Scientist: The target is sorting nexin-3 from Nosema: MNILLETSISKTFCKNNKYTLYEIVCITNLPTKKNCFFKVHKRYSDFYVLHGKIKMHLKNLPPFPKKKYFKMDYSTITERMIMFDGYLRYLCHMVISNNITDECKALITSFLNIDSISLDK

The starting nanobody, numbered sequentially along its chain, is: EVQLVESGGGLVQAGGSLRLSCAASGRTSSILVMGWFRQAPGKERTFVARISILFGYTYYADSVKGRFTISRDNAKNTVYLQMNSLKPEDTAIYYCAAAVALSDNNLKEYWGQGTQVTVSS

Structure prediction before any mutation:
């Protein structure tokens, strides 16, 4: 198998009636990760910070959901889950293909709790 | 343990089509990803296509995109590679591969024995 990095978001949790956690299920064979199958939990603001950094390096990113002042609407949570799933899947594809800088790869792998490494190895 | 058996290879004229099958048996519930690789004479084995069993996503090498389709039959633990518009450069031994999660969260790769595809001009 060549390099594998895949994610899926299909589940959310509400934390303290204040914000939503999105559960990211990850599969990878990257050598800097011991577990090939693991979960990471992130909230909207974590994605927002990642997006702000990534857009300095990449054009033509998938749609990113706008900030909202009313955050516990179930339709908003469902929309964001779908958008984050597609967004992160795109980024993972860019990591395993030679289409981004090493700095950008490090931002994405760090977001997924994976230590950075050169993929040309 | 997982066993993979490929079938459907053969001789075909350029522009023709073939459908490869890969039947998985054994502990198939732990398969995360299945895919196809190919090896032309005197060359290294290269990625062709893969399907994420867990997530349902498909990925293709640029050289086959738009011509080859990977698919899955959930009922039979079988993946297929539909190869259309075949070219002489598609001549190779095609290998089925599976990535399986072990109990220690390590990933183990299983390989079939390969099936020959020969495309004549």
């Amino acid at each position: 198998m060549n390099i594998l990095l895949e994610t899926s978001i299909s589940k959310t949790f509400c934390k303290n009636n204040k914000y939503t956690l999105y559960e990211i299920v990850c599969i990878t064979n990257l050598p800097t990760k011991k577990n090939c199958f693991f979960k990471v939990h992130k909230r909207y603001s974590d994605f927002y910070v990642l997006h702000g950094k990534i857009k300095m390096h990449l054009k033509n990113l998938p749609p990113f959901p706008k900030k909202k002042y009313f955050k516990m609407d179930y339709s908003t949570i469902t929309e964001r889950m779908i958008m984050f799933d597609g967004y992160l899947r795109y980024l993972c594809h860019m990591v395993i293909s030679n289409n981004i800088t090493d700095e950008c790869k490090a931002l994405i792998t760090s977001f997924l709790n994976i230590d950075s490494i050169s993929l040309d190895k | 343990e997982v066993q993979l058996v490929e079938s459907g290879g053969g001789l075909v004229q350029a522009g023709g089509s073939l459908r490869l099958s890969c039947a998985a048996s054994g502990r198939t519930s732990s398969i995360l990803v299945m895919g196809w690789f190919r090896q032309a004479p005197g060359k290294e084995r290269t990625f062709v296509a893969r399907i994420s069993i867990l997530f349902g996503y498909t990925y293709y090498a640029d050289s086959v995109k738009g011509r080859f389709t990977i698919s899955r039959d959930n009922a039979k633990n079988t993946v297929y590679l539909q190869m259309n518009s075949l070219k002489p450069e598609d001549t190779a031994i095609y290998y089925c591969a599976a990535a399986v999660a072990l109990s220690d969260n390590n990933l183990k790769e299983y390989w079939g024995q390969g099936t020959q595809v020969t495309v004549s001009s």

Every structure and every effect on binding here comes from computation, not from experiment.

If S52R were made in the binder's CDR2, would you call the result a stronger or weaker binder?

Colleague: Weaker, by prediction. Arginine replaces a small polar side chain with a long, charged one. Neither the starting design nor this mutant is placed reliably on the target, so contacts cannot explain the decline.

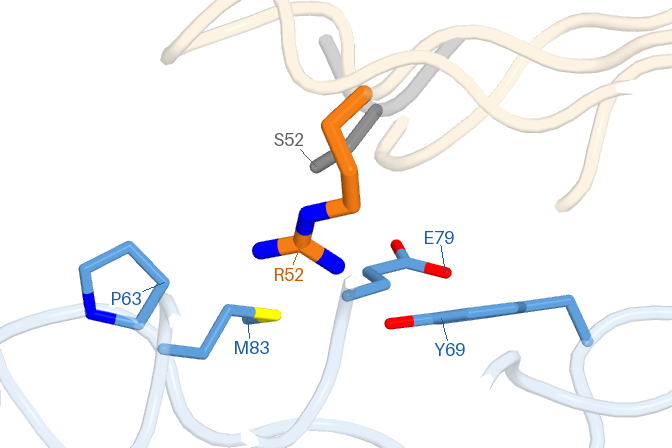
S52R, with the old binder laid onto the new pose, showing the old side chain in gray, the new one in orange, and target Pro63, Tyr69, Glu79 and Met83 in blue. Here and below, any dashes link polar atoms that lie close in one sampled model; the text follows the consensus of the predictions, so the two can differ.

Scientist: Does R50Y, also in CDR2, help or hurt?

Colleague: It hurts predicted binding. A positive charge gives way to a neutral aromatic ring, but the docking remains too uncertain to say what is lost.

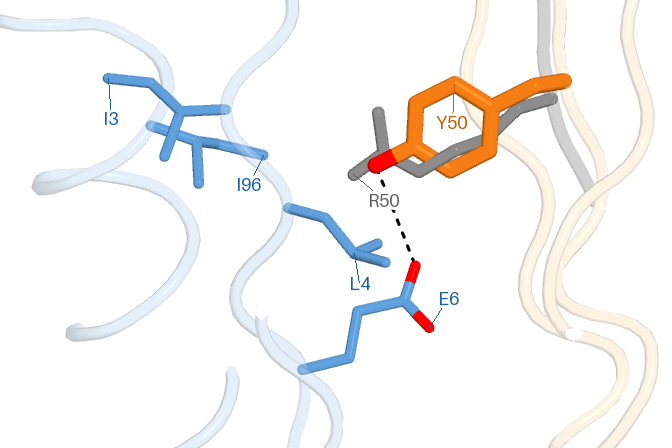
R50Y with target Ile3, Leu4, Glu6 and Ile96.

Scientist: Does N106M in CDR3 make the binder stick better to the target?

Colleague: No, predicted binding stays roughly where it is. Trading a polar amide for a hydrophobic chain leaves the binder's placement unresolved, so Asn106 stays.

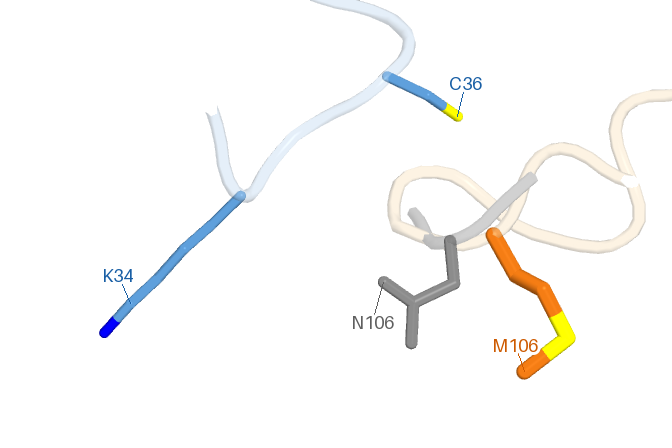
N106M with target Lys34 and Cys36.

Scientist: What about Y59N in CDR2? Is it worth it?

Colleague: Not for binding; no change is expected. The aromatic ring becomes a small amide, with no trustworthy contacts for either. The starting design remains the best design so far.

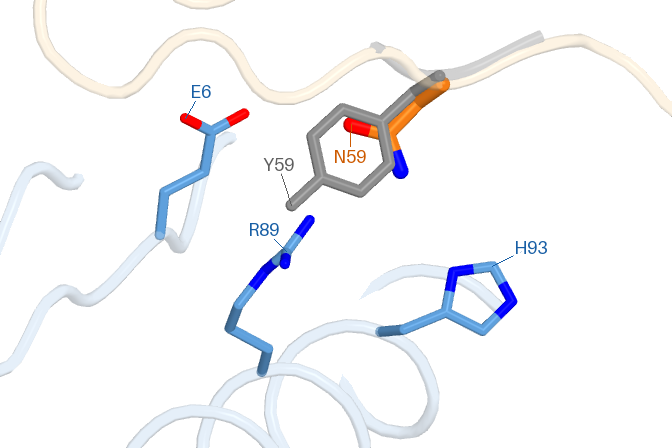
Y59N with target Glu6, Arg89 and His93.

Scientist: Sort L107P, in CDR3, into one of three bins: stronger binder, weaker binder, or no change.

Colleague: Weaker binder, as modelled. Proline restricts the backbone and might distort the loop, though without a dependable complex that is only a guess.

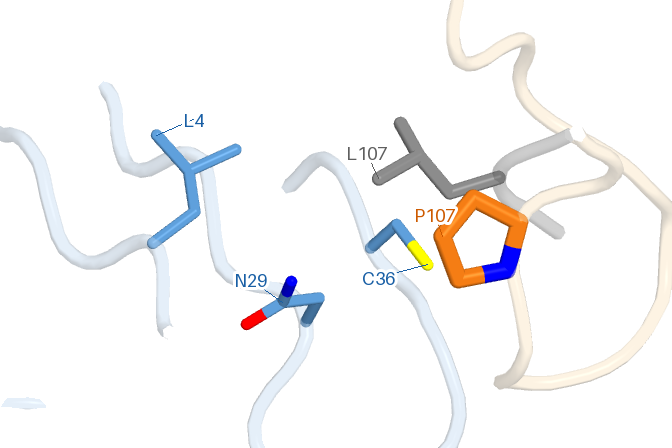
L107P with target Leu4, Asn29 and Cys36.

Scientist: Should I expect L107I to boost binding?

Colleague: No, expect a decline from the starting design. Isoleucine keeps leucine's size and hydrophobicity while moving the branch closer to the backbone. The binder still has no clear position on the target.

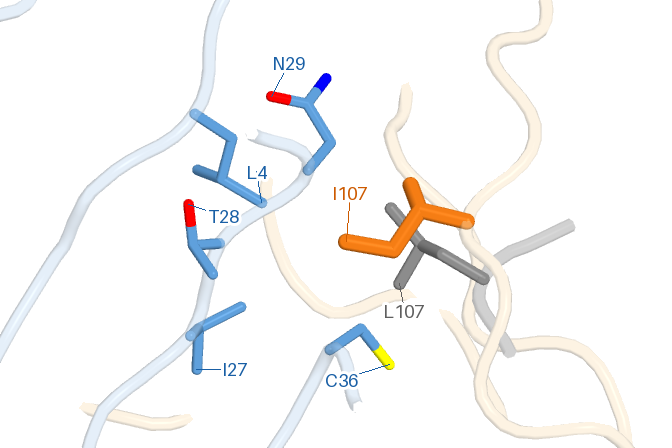
L107I with target Leu4, Ile27, Thr28, Asn29 and Cys36.

Scientist: With L107M, would you call the result a stronger or weaker binder?

Colleague: Much stronger, by prediction. The binder now takes a well-defined position, with its Met107 nestled against Leu4, Asn29 and Cys36 in the target's loops. Leucine and isoleucine are hydrophobic too, so the advantage probably lies in shape: methionine's longer, unbranched chain may reach where they and proline cannot. This becomes the best design so far.

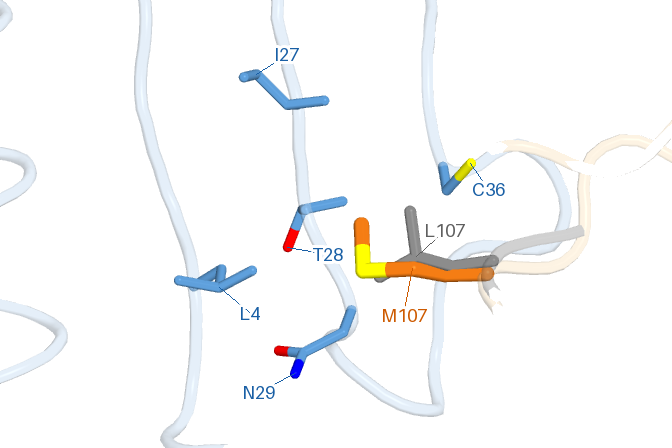
L107M with target Leu4, Ile27, Thr28, Asn29 and Cys36.

Scientist: On that background, does R50K help or hurt?

Colleague: It is predicted to hurt. The binder's Arg50 lies against target Leu4 and forms a salt bridge with target Glu6, and lysine does both as well. Elsewhere, binder Tyr57 gains contact with target Ser8, while Met107 loses target Asn29. Charge alone seems insufficient; arginine's broad, flat tip may fit better, though the contacts do not settle it. Arg50 stays.

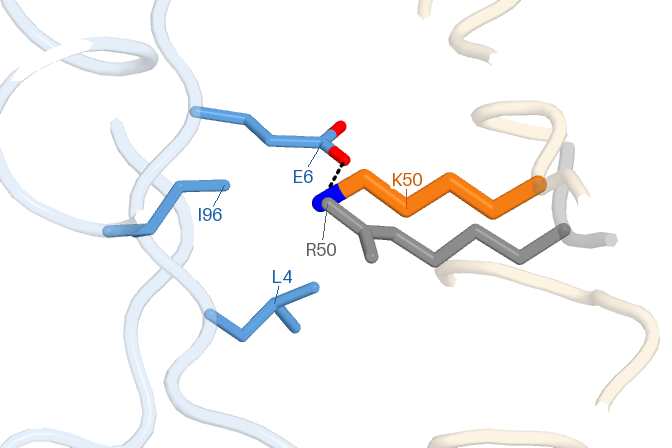
R50K with target Leu4, Glu6 and Ile96.

Scientist: Does A99W in CDR3 make the binder stick better?

Colleague: Yes, it improves predicted binding. Alanine only grazes the target's Met1 and Leu4, whereas tryptophan rests against Leu4, and binder Glu109 gains a hydrogen bond to target Asn2. The large ring plausibly fills space beside the target's N-terminal segment. A99W is carried forward with L107M.

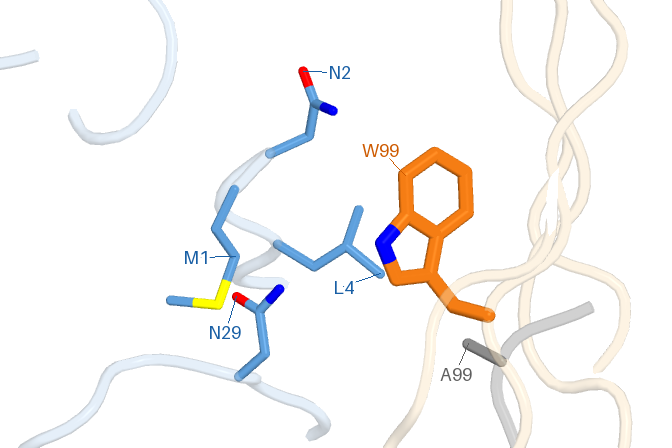
A99W with target Met1, Asn2, Leu4 and Asn29.

Scientist: Is D104E, further along CDR3, worth making?

Colleague: Not for binding, which is expected to stay about the same. Both residues make a backbone-to-backbone hydrogen bond with target Cys36, which may be why side-chain length matters little. Binder Leu54 picks up contact with target Ile27 without evident benefit, and the mutation is not kept.

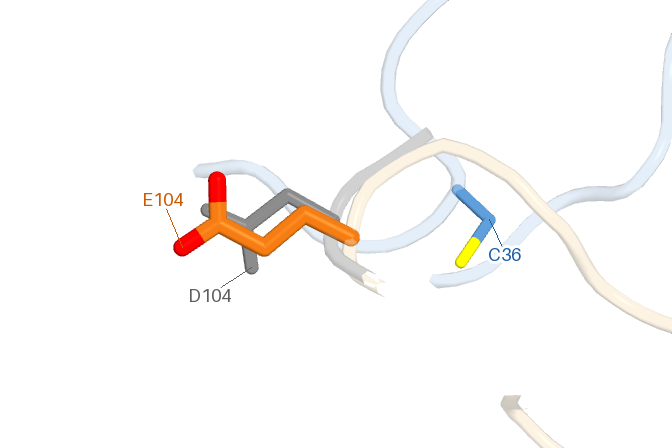
D104E with target Cys36.

Scientist: Which bin does A101M in CDR3 belong in: stronger, weaker, or no change?

Colleague: Stronger, according to the prediction. Alanine just brushes target Cys36, while methionine reaches far enough to pack against both Cys36 and Phe37. Covering more of that hydrophobic patch is the likely benefit. A101M joins the best design so far.

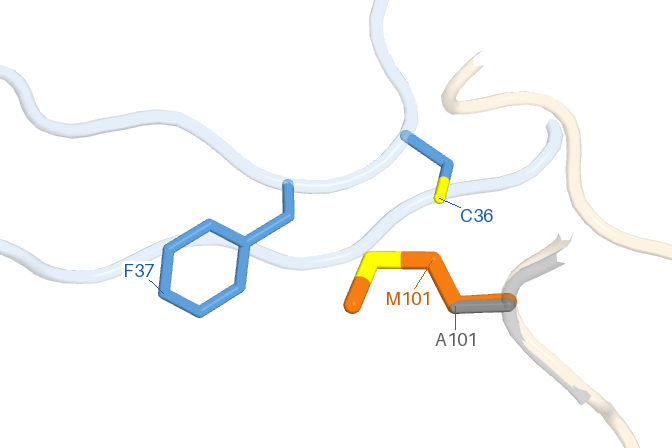
A101M with target Cys36 and Phe37.

Scientist: Should I expect L32V in CDR1 to boost binding?

Colleague: No, expect no real change. Leucine and the shorter valine both lean on target Ile27, so either seems adequate. In CDR3, the backbone hydrogen bond to target Cys36, held at this stage by binder Asn105, passes to Asp104. Asn105 also loses contact with target Asn35, and Met107 with target Thr28. Leu32 stays.

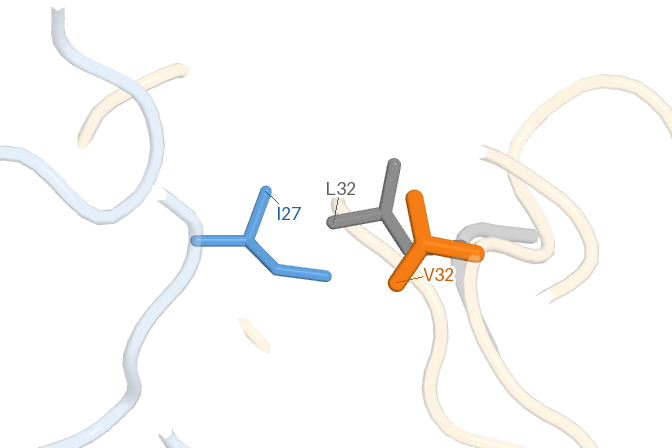
L32V with target Ile27.

Scientist: If F55Y were made in CDR2, would the binder be stronger or weaker?

Colleague: Far weaker, as modelled. Binder Phe55 lies across the target's strands, touching Glu6, Thr7, Ser8, Val25 and Ile27; tyrosine keeps only Ser8 and Val25. Binder Tyr59 also loses target His93 and Met107 loses target Thr28, although Trp99 gains target Asn2. The added hydroxyl needs room and a polar partner, so it probably displaces the ring from a snug site. Phe55 stays.

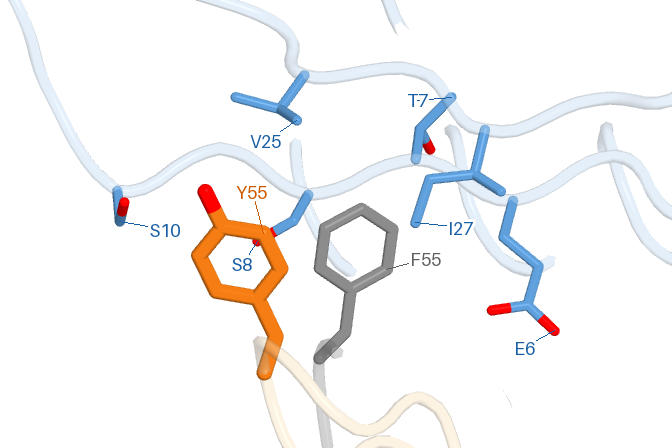
F55Y with target Glu6, Thr7, Ser8, Ser10, Val25 and Ile27.

Scientist: Does R50G help or hurt?

Colleague: It hurts predicted binding badly. Glycine gives up both the salt bridge to target Glu6 and the packing against target Leu4. The losses spread: binder Tyr59, Trp99 and Met107 part from target His93, Leu4 and Thr28, respectively. New hydrogen bonds, from binder Tyr59 to target Glu6 and from binder Asn105 to the backbone of target Phe37, do not compensate. With tyrosine and lysine also falling short, arginine seems to supply both the charge and the shape this site favors, and it stays.

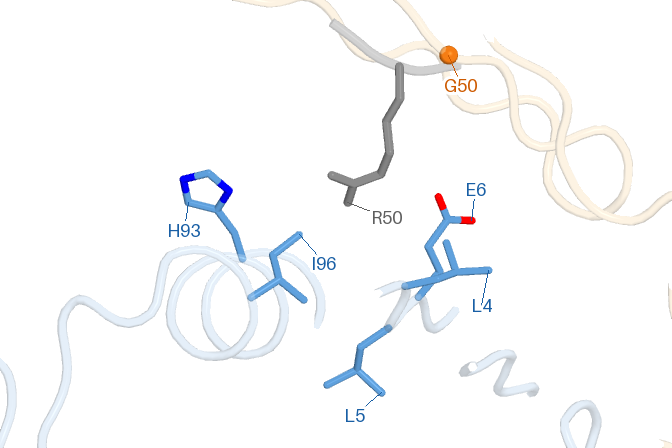
R50G with target Leu4, Leu5, Glu6, His93 and Ile96.

Scientist: Does S52A/M107F, changing CDR2 and CDR3 together, make the binder stick better?

Colleague: No, predicted binding becomes far worse, and the mutant can no longer be placed reliably. Alanine removes the hydroxyl from binder Ser52, which hydrogen-bonds to target Glu6. Phenylalanine puts a rigid ring where flexible Met107 fits among target Leu4, Thr28, Asn29 and Cys36. Either mutation, or both, could be responsible, and neither is kept.

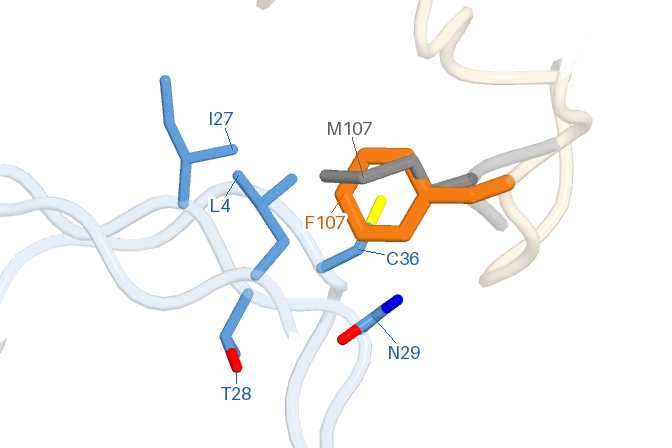
M107F with target Leu4, Ile27, Thr28, Asn29 and Cys36.

Scientist: How about Y57G/D104E, again in CDR2 and CDR3? Worth it?

Colleague: Probably, yes. A gain in binding is predicted. Binder Tyr57 hydrogen-bonds to target Ser8 and Asp85 and lies against Ser8 and Arg89, and glycine keeps none of that. However, the backbone of binder Phe55 now hydrogen-bonds to target Arg89, while target His93 gains a hydrogen bond from binder Arg50 and packing from framework Phe47.

In CDR3, Asp104 has no lasting contact on this background, whereas Glu104 takes over the backbone bond to target Cys36 from Asn105. Binder Asn105 also loses target Asn35, and Leu54 loses target Phe37. Removing the tyrosine may let CDR2 settle against the target's helical surface. Still, D104E alone is neutral only on an earlier background and Y57G is never isolated, so the credit goes to the pair. Both are carried forward.

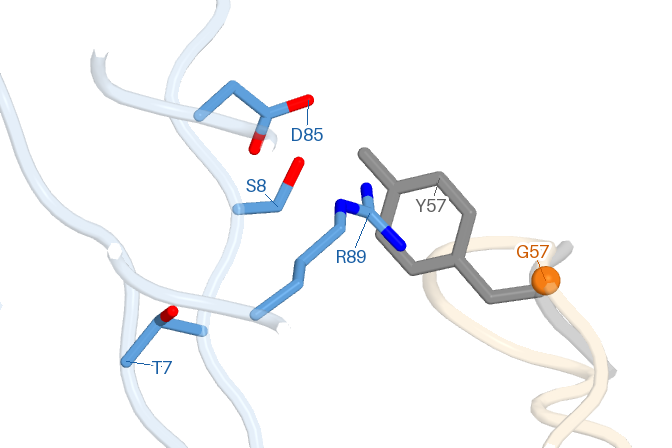
Y57G with target Thr7, Ser8, Asp85 and Arg89.

Scientist: Sort I53L in CDR2: stronger binder, weaker binder, or no change?

Colleague: No appreciable change is predicted. Neither side chain makes persistent contact with the target, which likely explains the indifference. Ile53 stays.

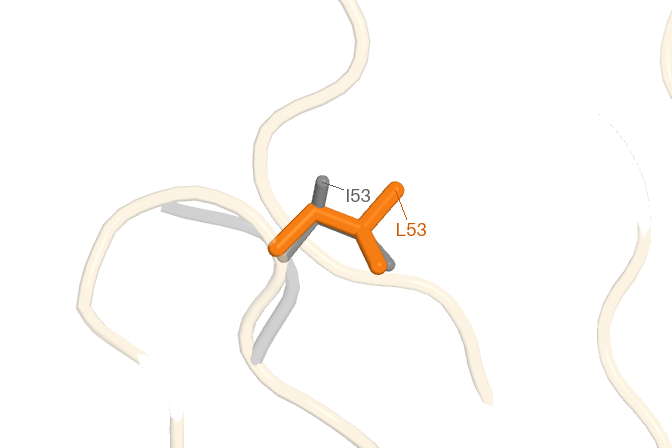
I53L, with no target residue close enough to be drawn.

Scientist: Which design comes out best overall?

Colleague: The one carrying Y57G/A99W/A101M/D104E/L107M, which has a confidently modelled interface and is predicted to bind far better than the start. Its sequence is: EVQLVESGGGLVQAGGSLRLSCAASGRTSSILVMGWFRQAPGKERTFVARISILFGGTYYADSVKGRFTISRDNAKNTVYLQMNSLKPEDTAIYYCAAWVMLSENNMKEYWGQGTQVTVSS

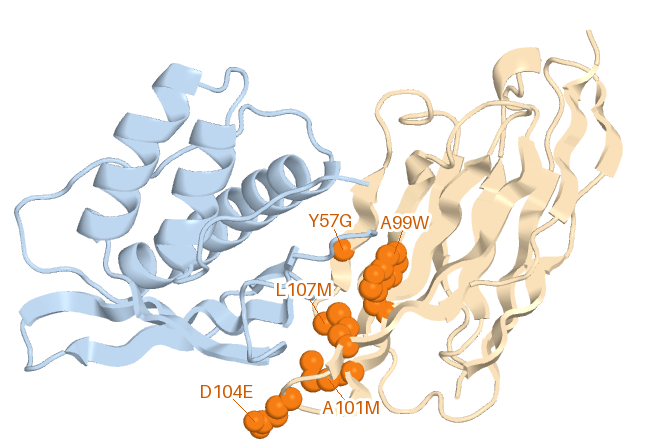
The whole final complex, with the target in pale blue, the binder in pale orange and the side chains that differ from the start as orange spheres.

Scientist: So what does this target want from a binder?

Colleague: The predictions favor hydrophobic CDR3 side chains with reach: flexible Met107 among target Leu4, Thr28, Asn29 and Cys36, bulky Trp99 against target Leu4, and Met101 over target Cys36 and Phe37. Hydrogen bonds to the target's Asn2 and its Cys36 backbone accompany that packing.

In CDR2, they favor the plain aromatic ring of Phe55 on the target's strands and Arg50 paired with target Glu6. Binder Ser52 also bonds to Glu6, though its separate contribution is uncertain. Gly57 with Glu104 is favored despite the tyrosine contacts it gives up, so a well-connected residue can still be worth replacing.

They argue against leucine, isoleucine or proline at binder position 107, tyrosine at 55, lysine, tyrosine or glycine at 50, arginine at 52, and the S52A/M107F combination. Conservative swaps are tolerated at 32 and 53, but at 50 and 55 even a close chemical relative is predicted to weaken binding.